# Mutating a minibinder against KaiB

The surface in question lies on the circadian clock oscillator protein KaiB. It takes in the N-terminal tail, neighbouring strands and the loops beside them, and mixes charged, polar and hydrophobic side chains. The binder is a helical protein of 78 residues.

Target sequence: MSPRKTYILKLYVAGNTPNSVRALKTLKNILEVEFQGVYALKVIDVLKNPQLAEEDKILATPTLAKVLPLPVRRIIGDLSDREKVLIGLDLLYGELQDSDDF

Starting binder: MTAREYIAEMLRRAEEEGDEEIAAIARNARREIERFEREGGDVDRETRRFLESELRDARKAGLEGAEEFWRELLRLLQ

Modelled complex:
Amino acid sequence: MSPRKTYILKLYVAGNTPNSVRALKTLKNILEVEFQGVYALKVIDVLKNPQLAEEDKILATPTLAKVLPLPVRRIIGDLSDREKVLIGLDLLYGELQDSDDF
Amino acid sequence: MTAREYIAEMLRRAEEEGDEEIAAIARNARREIERFEREGGDVDRETRRFLESELRDARKAGLEGAEEFWRELLRLLQ
Repeated sequence: MSPRKTYILKLYVAGNTPNSVRALKTLKNILEVEFQGVYALKVIDVLKNPQLAEEDKILATPTLAKVLPLPVRRIIGDLSDREKVLIGLDLLYGELQDSDDF
Repeated sequence: MTAREYIAEMLRRAEEEGDEEIAAIARNARREIERFEREGGDVDRETRRFLESELRDARKAGLEGAEEFWRELLRLLQ
């Protein structure tokens, strides 16, 4: 049985726009329900750190990047759809079933 | 210092400093090593494979703090 991996996530926002606030709320809900402390989320405000957004080639906000586990994935745009976020993080179905068995 | 003592110390420091990345990694390391021990088999081999995989991924992702954590933990098993 494969070891469970820790998820390292970055959420790029541009200040406190309604989209950014909604994305963060949705993401926190997903992570607290699904992972119970086996993740890290770093929120990066591109208005305060524009060089980081350029280095990471962030073209729009909000953007959610899954840095670990590999491969790196990015979900751009409206992150309010829970299923879209779960699919984008490779968490749909298989991860939910595995999280409750051990 | 043992691997288990290193994990506990790094978790304690990460929680005090608010380093969510290291805290999450340390909690996972503790959980998975305990699982290997419960499941039996070749615990040493399973642990090394796990640590090597985590070190490789942290290195590829450019996560320097995570890389140092996994590298030191792997060193302590030798």

Every structure and every effect on binding here is a computed estimate, and none has been measured. Each mutant is built on the current lead, the best design so far, and compared with it. The first lead is the starting binder, which has no reliable modelled pose on KaiB.

## Mutant 1: I25A

Is the I25A mutant's predicted binding stronger or weaker?

Prediction: Much stronger. With alanine at this helix 2 position, the binder settles into a defined pose, and Ala25 just grazes KaiB's Thr6. Since it adds so little contact, the likely benefit is that removing the branched isoleucine lets the helix sit closer. This mutant becomes the current lead.

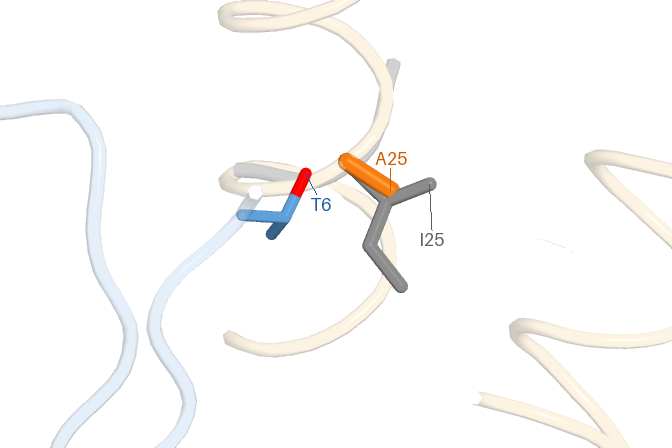
I25A beside KaiB's Thr6, with the old side chain gray, the new one orange and target residues blue. Dashes in these pictures mark polar contacts in a single prediction; only those that persist from model to model count as bonds in the text.

## Mutant 2: E54Q

Is modelled binding to KaiB diminished in the E54Q mutant?

Prediction: Yes, greatly. Glu54, on binder helix 3, packs against KaiB's Lys5, forms a salt bridge with it, and hydrogen-bonds to the backbone and side chain of Thr6. Glutamine has nearly the same shape but no charge, and leaves no reliable pose. The carboxylate appears to matter.

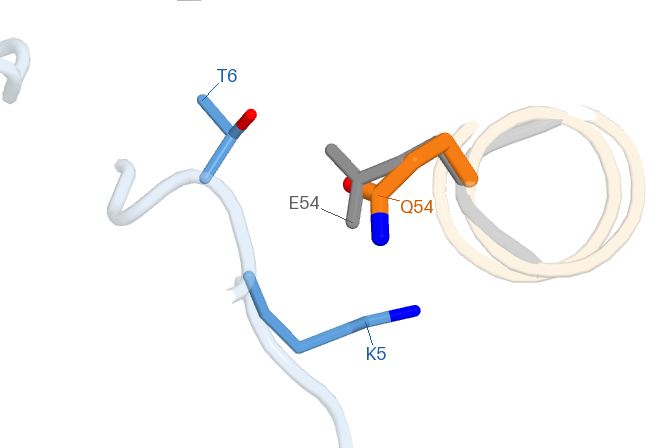
E54Q overlaid on the earlier pose, with KaiB's Lys5 and Thr6.

## Mutant 3: R27Y

Which direction does the computed affinity move with R27Y?

Prediction: Downward. Arg27 on binder helix 2 rests against KaiB's Val38, and so does tyrosine. The contacts do not explain the drop, and arginine stays.

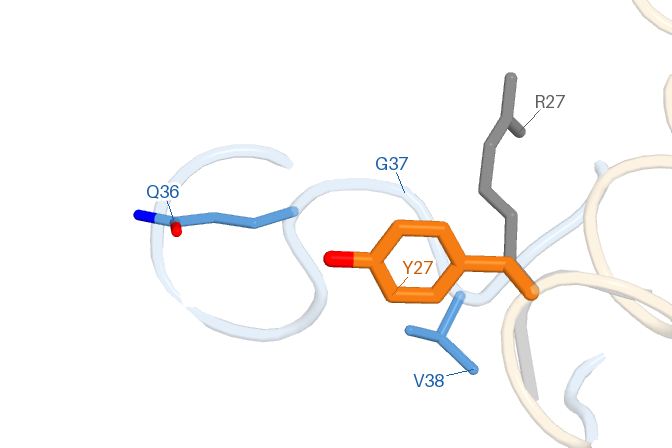
R27Y near KaiB's Gln36, Gly37 and Val38.

## Mutant 4: F36M and A66L

Do F36M and A66L reduce the binder's predicted affinity?

Prediction: No, they raise it. On helix 2, Met36 gives up the contact Phe36 makes with KaiB's Pro3. On helix 4, Leu66 reaches KaiB's Ile8, with which alanine has no steady contact, making a natural hydrophobic pairing.

The binder's Asp57 also gains a hydrogen bond to the backbone of KaiB's Leu70. KaiB's Arg4 loses a backbone hydrogen bond with binder Glu32, but escapes the like charge of binder Arg31. Neither mutation can be credited alone, and both enter the current lead.

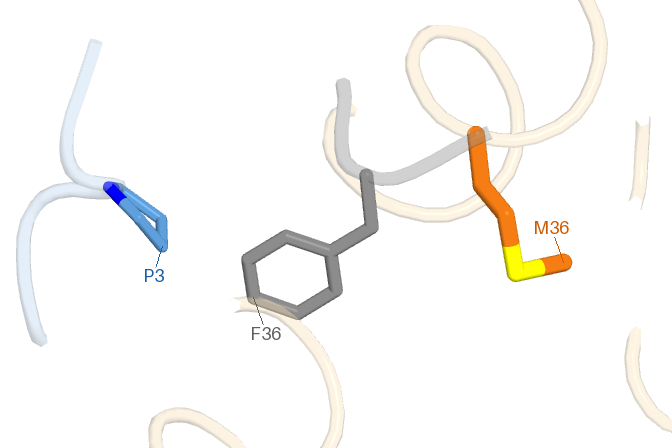
F36M beside KaiB's Pro3.

## Mutant 5: N28H

Which word fits the N28H mutant's expected binding, stronger or weaker?

Prediction: Weaker, by a wide margin. Asn28 on binder helix 2 hydrogen-bonds to KaiB's Thr6 and Arg4 backbone and packs against Val38. Histidine keeps all of this and adds packing on Arg4 and Lys5, so lost contacts are not the explanation. Its ring may fit poorly where the smaller amide sits comfortably.

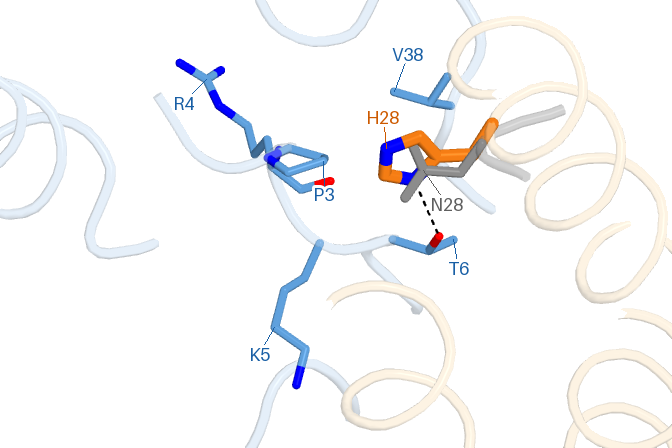
N28H among KaiB's Pro3, Arg4, Lys5, Thr6 and Val38.

## Mutant 6: E54T

Does E54T diminish binding in the model?

Prediction: Yes, severely. In the current lead, Glu54 packs on KaiB's Lys5 and hydrogen-bonds to Thr6. Threonine, short and neutral, holds neither. The binder also loses hydrogen bonds from Ser53 to KaiB's Lys5 and from Asp57 to its Leu70 backbone. New packing of binder Phe50 on KaiB's Arg4 evidently cannot compensate.

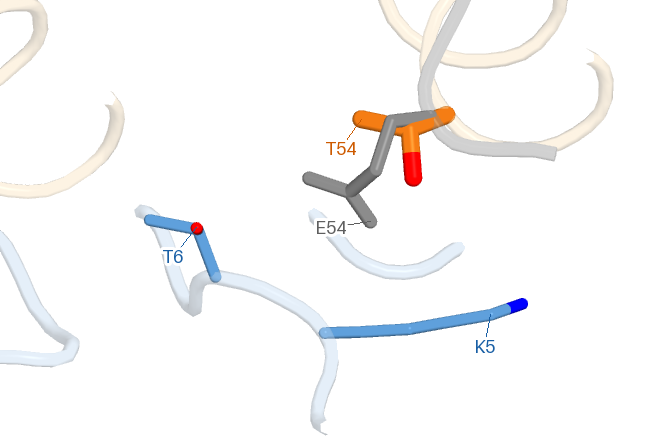
E54T with KaiB's Lys5 and Thr6.

## Mutant 7: E54H

Which way does E54H shift the predicted affinity?

Prediction: Sharply downward. Histidine preserves the hydrogen bonding to KaiB's Thr6, but not the packing on Lys5. That lysine also loses its bonds to binder Ser53 and Asp57, and binder Glu32 leaves KaiB's Pro3. Satisfying Thr6 seems insufficient without an acid beside Lys5.

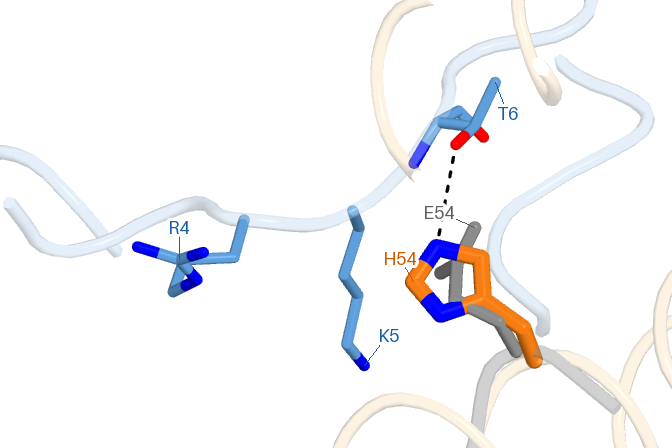
E54H with KaiB's Arg4, Lys5 and Thr6.

## Mutant 8: A24R

Does A24R reduce the computed affinity for KaiB?

Prediction: Yes, drastically. The methyl group of Ala24, on binder helix 2, nestles against KaiB's Tyr39 and Ala40. With arginine there is no dependable pose, probably because such a close approach leaves no room for a long, charged side chain.

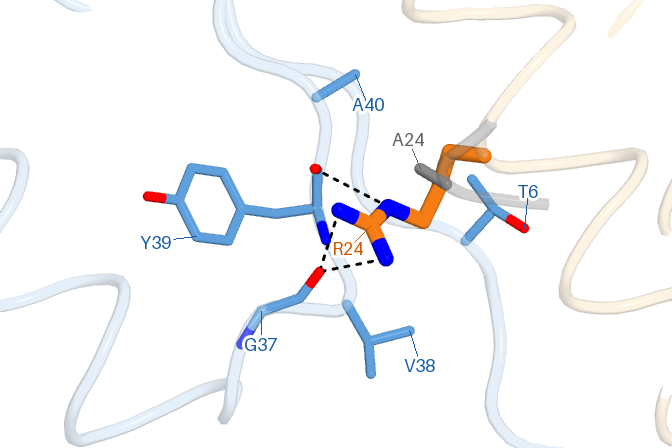
A24R facing KaiB's Thr6 and the stretch from Gly37 to Ala40.

## Mutant 9: E21V and D57E

With E21V and D57E, is modelled binding stronger or weaker?

Prediction: Far weaker. Val21 on helix 2 keeps the glutamate's packing on KaiB's Ile8 and adds Lys42. On helix 3, Asp57 forms a salt bridge with KaiB's Lys5 and holds Leu70 through packing and a backbone hydrogen bond, whereas the longer Glu57 only packs on Pro69. Binder Glu54 also loses part of its hold on KaiB's Lys5 and Thr6. Position 57 is a plausible cause, but the mutations are not separated.

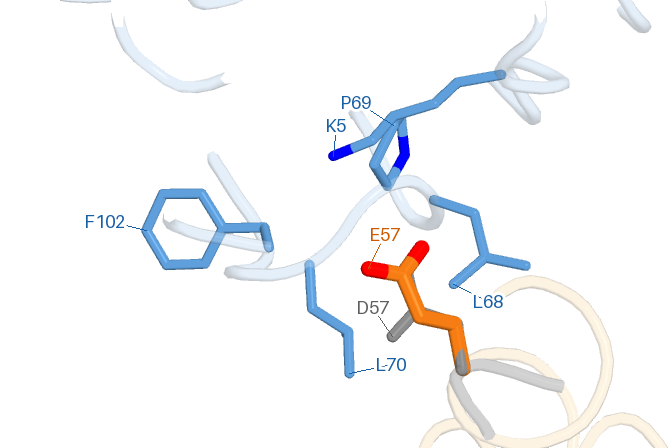
D57E near KaiB's Lys5, Leu68, Pro69 and Leu70.

## Mutant 10: A24E and D57S

Is predicted binding diminished by A24E and D57S?

Prediction: Yes, heavily, and no reliable pose remains. Glutamate puts bulk and charge where Ala24 meets KaiB's Tyr39 and Ala40, while serine removes the charge that pairs Asp57 with KaiB's Lys5. Either could account for the result.

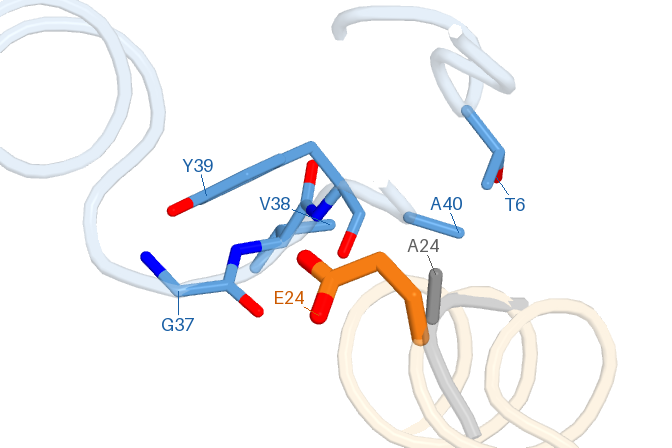
A24E overlaid on the earlier pose, facing KaiB's Thr6, Val38, Tyr39 and Ala40.

## Mutant 11: A25I and W70Y

Where does the expected affinity go with A25I and W70Y?

Prediction: Steeply down. Ile25 packs on KaiB's Thr6, which alanine only grazes, and Tyr70 on helix 4 loses the tryptophan's faint contact with that same threonine. Binder Arg35 picks up KaiB's Met1, but binder Ala24, Asn28 and Ser53 lose contacts with KaiB's Tyr39, Val38 and Lys5, respectively. As with I25A, isoleucine seems to prop the helix away, although W70Y may contribute.

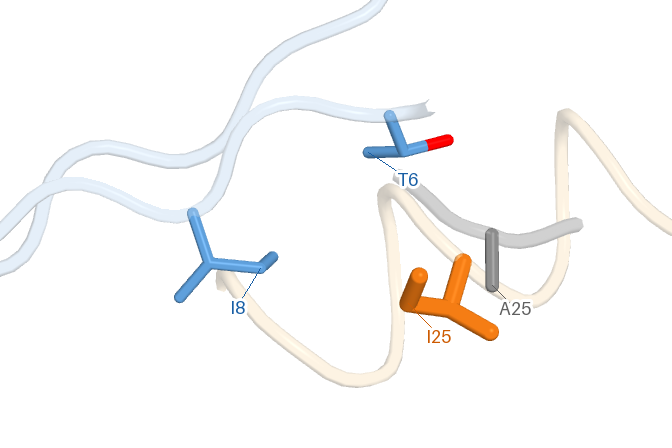
A25I beside KaiB's Thr6 and Ile8.

## Mutant 12: S53W

Does S53W lower the binder's modelled affinity?

Prediction: Yes, substantially. Ser53 on binder helix 3 hydrogen-bonds to KaiB's Lys5. Tryptophan replaces that small hydroxyl with a large ring, and the pose becomes unreliable, perhaps because the lysine is crowded.

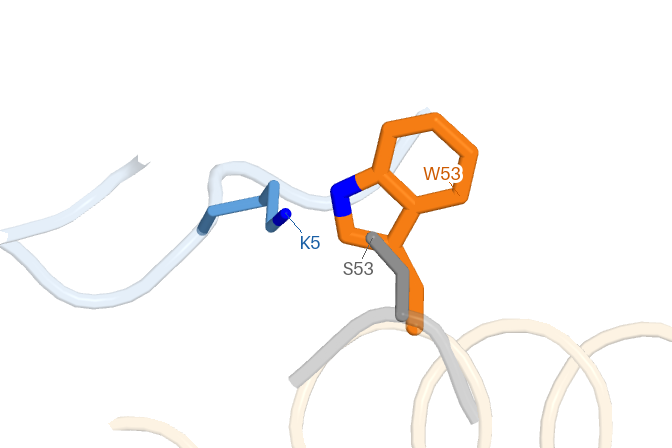
S53W overlaid on the earlier pose, beside KaiB's Lys5.

## Mutant 13: E54L

Does the E54L mutant come out stronger or weaker in computed binding?

Prediction: Much weaker, with no trustworthy pose. Leucine can neither hydrogen-bond to KaiB's Thr6 nor complement Lys5 as Glu54 does. Like glutamine, threonine and histidine, it lacks the negative charge this site appears to need.

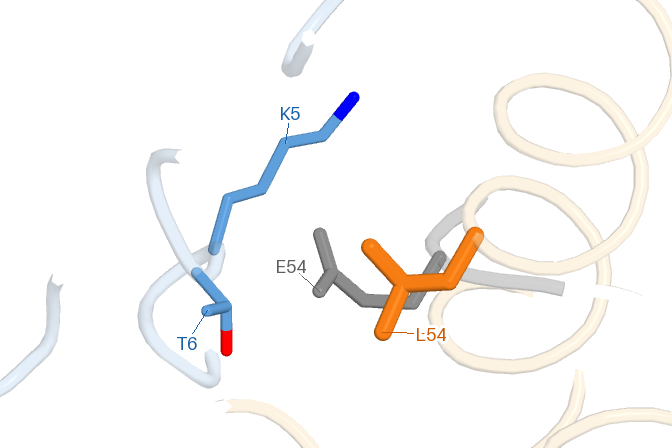
E54L with KaiB's Lys5 and Thr6.

## Mutant 14: A3L

Is binding expected to diminish in the A3L mutant?

Prediction: No; it is enhanced. Neither alanine nor leucine at this helix 1 position makes steady contact with the target. Yet new packing appears elsewhere: binder Asn28 on KaiB's Thr6, binder Glu32 on its Arg4, and binder Asp57 on its Leu68. The effect is presumably indirect, perhaps through better packing among the binder's helices. This mutant becomes the current lead.

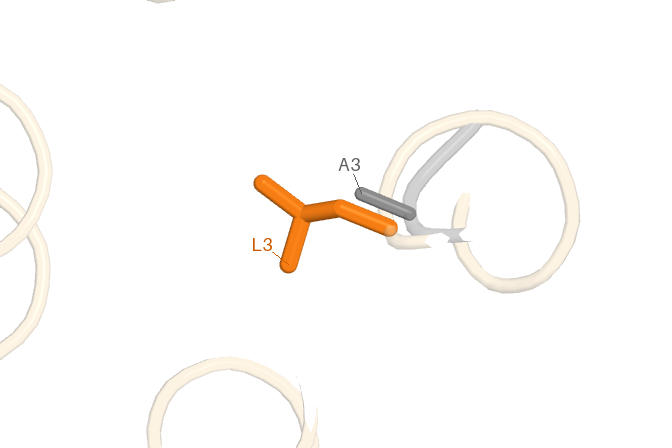
A3L, with no target residue close enough to be drawn.

## Mutant 15: S53R

In which direction does S53R move the predicted affinity?

Prediction: Downward. Arginine gives up the serine's hydrogen bond to KaiB's Lys5 and packs against that lysine, bringing two positive charges together. It does hydrogen-bond to KaiB's Pro3 backbone, and binder Ala61 gains contact with KaiB's Leu68, but these apparently fall short. Together with S53W, this suggests that a small polar partner suits Lys5 here.

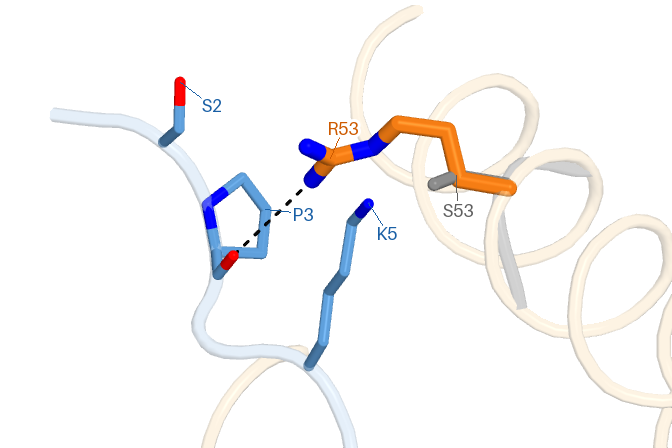
S53R near KaiB's Ser2, Pro3 and Lys5.

## Mutant 16: F50L and D57E

Do F50L and D57E reduce the affinity in the model?

Prediction: Yes, greatly, and the pose is no longer dependable. F50L removes the helix 3 aromatic ring that lies against KaiB's Pro3. D57E lengthens the acid fitted between KaiB's Lys5, Leu68 and Leu70. Both mutants carrying D57E fare poorly, but each has a second mutation, so its share is uncertain.

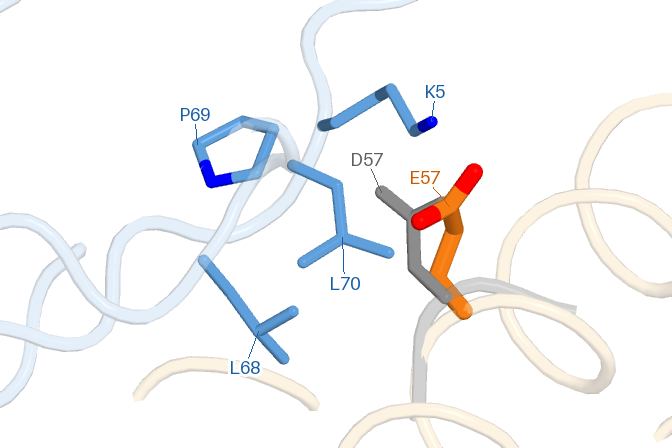
D57E overlaid on the earlier pose, with KaiB's Lys5, Leu68, Pro69 and Leu70.

## Mutant 17: G65E

Stronger or weaker: which describes the G65E mutant's modelled binding?

Prediction: Neither; it is about equal. Position 65 on binder helix 4 has no steady target contact as glycine or glutamate, so the added charge seems to have little to act on. The current lead keeps glycine.

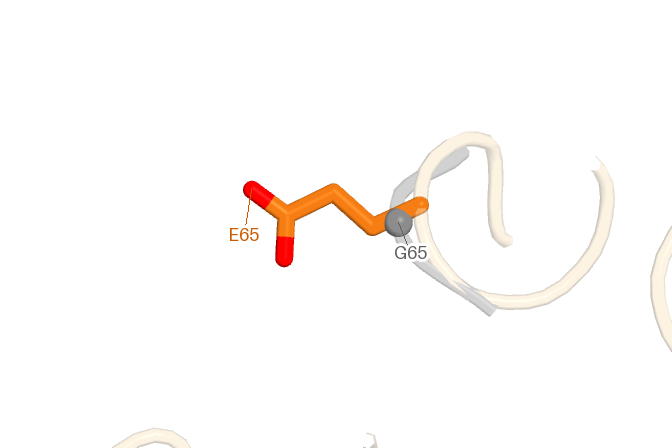
G65E, with no target residue near enough to appear.

## Mutant 18: E39Q

Is computed binding diminished with E39Q?

Prediction: No, it is essentially undiminished. Glu39 on binder helix 2 only brushes KaiB's Met1, and glutamine loses that touch. Unlike Glu54, this acid seems dispensable, though the mutation is not carried forward.

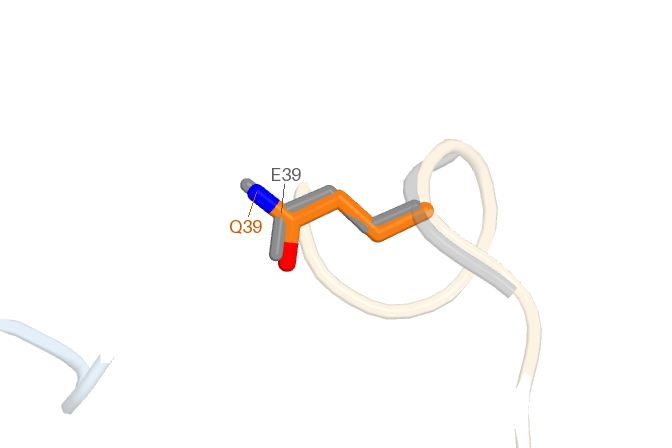
E39Q with the old binder overlaid on the new pose and no target residue close enough to be drawn.

## Mutant 19: D57N

Which direction does the predicted affinity take with D57N?

Prediction: Far downward. Asp57 has its salt bridge to KaiB's Lys5, packing on Leu68 and Leu70, and a hydrogen bond to the Leu70 backbone. Asparagine only skims these residues and Pro69. Binder Ser53 loses its bond to KaiB's Lys5 as well, though binder Ala61 gains packing on KaiB's Leu68. This single mutation nearly preserves shape, pointing to the charge as important.

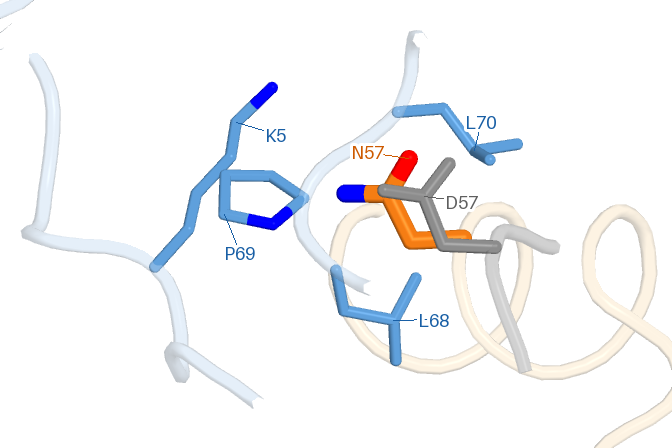
D57N near KaiB's Lys5, Leu68, Pro69 and Leu70.

## The resulting design

The best design overall is mutant 14, carrying A3L, I25A, F36M and A66L. It is predicted to bind far better than the starting binder, with a confidently modelled interface.

Final binder: MTLREYIAEMLRRAEEEGDEEIAAAARNARREIERMEREGGDVDRETRRFLESELRDARKAGLEGLEEFWRELLRLLQ

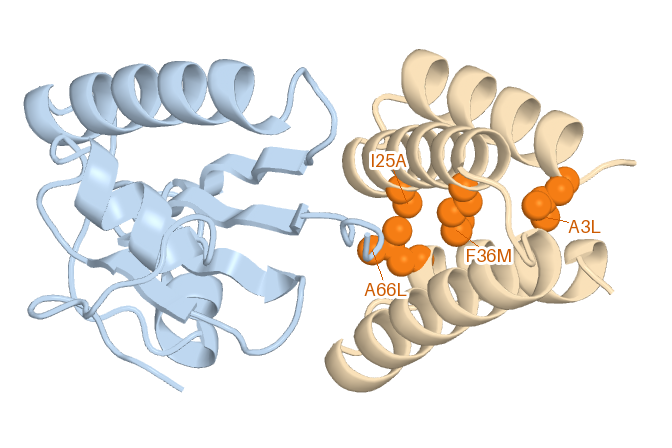
The whole final complex, with KaiB pale blue, the binder pale orange and side chains that differ from the start as orange spheres.

## What KaiB wants from a binder

The predictions favor a polar network around KaiB's Lys5 and Thr6. Binder helix 3 supplies Glu54, Asp57 and the small hydroxyl of Ser53, with Asp57 also holding KaiB's Leu68 and Leu70. Helix 2 adds the compact amide of Asn28, which bonds to KaiB's Thr6 and Arg4 backbone.

They also favor alanine at binder positions 24 and 25, where helix 2 runs close to the target, and arginine over tyrosine at position 27. Hydrophobic contacts border this centre: binder Phe50 on KaiB's Pro3, binder Leu63 on its Leu68 and binder Leu66 on its Ile8, though none is tested alone. Leucine at binder position 3 appears to help from a distance, while positions 39 and 65 tolerate the mutations tried.

The models argue against neutralizing binder position 54 or 57, enlarging 24, 25 or 28, and placing bulk or positive charge at 53. More tentatively, they discourage lengthening Asp57 to glutamate.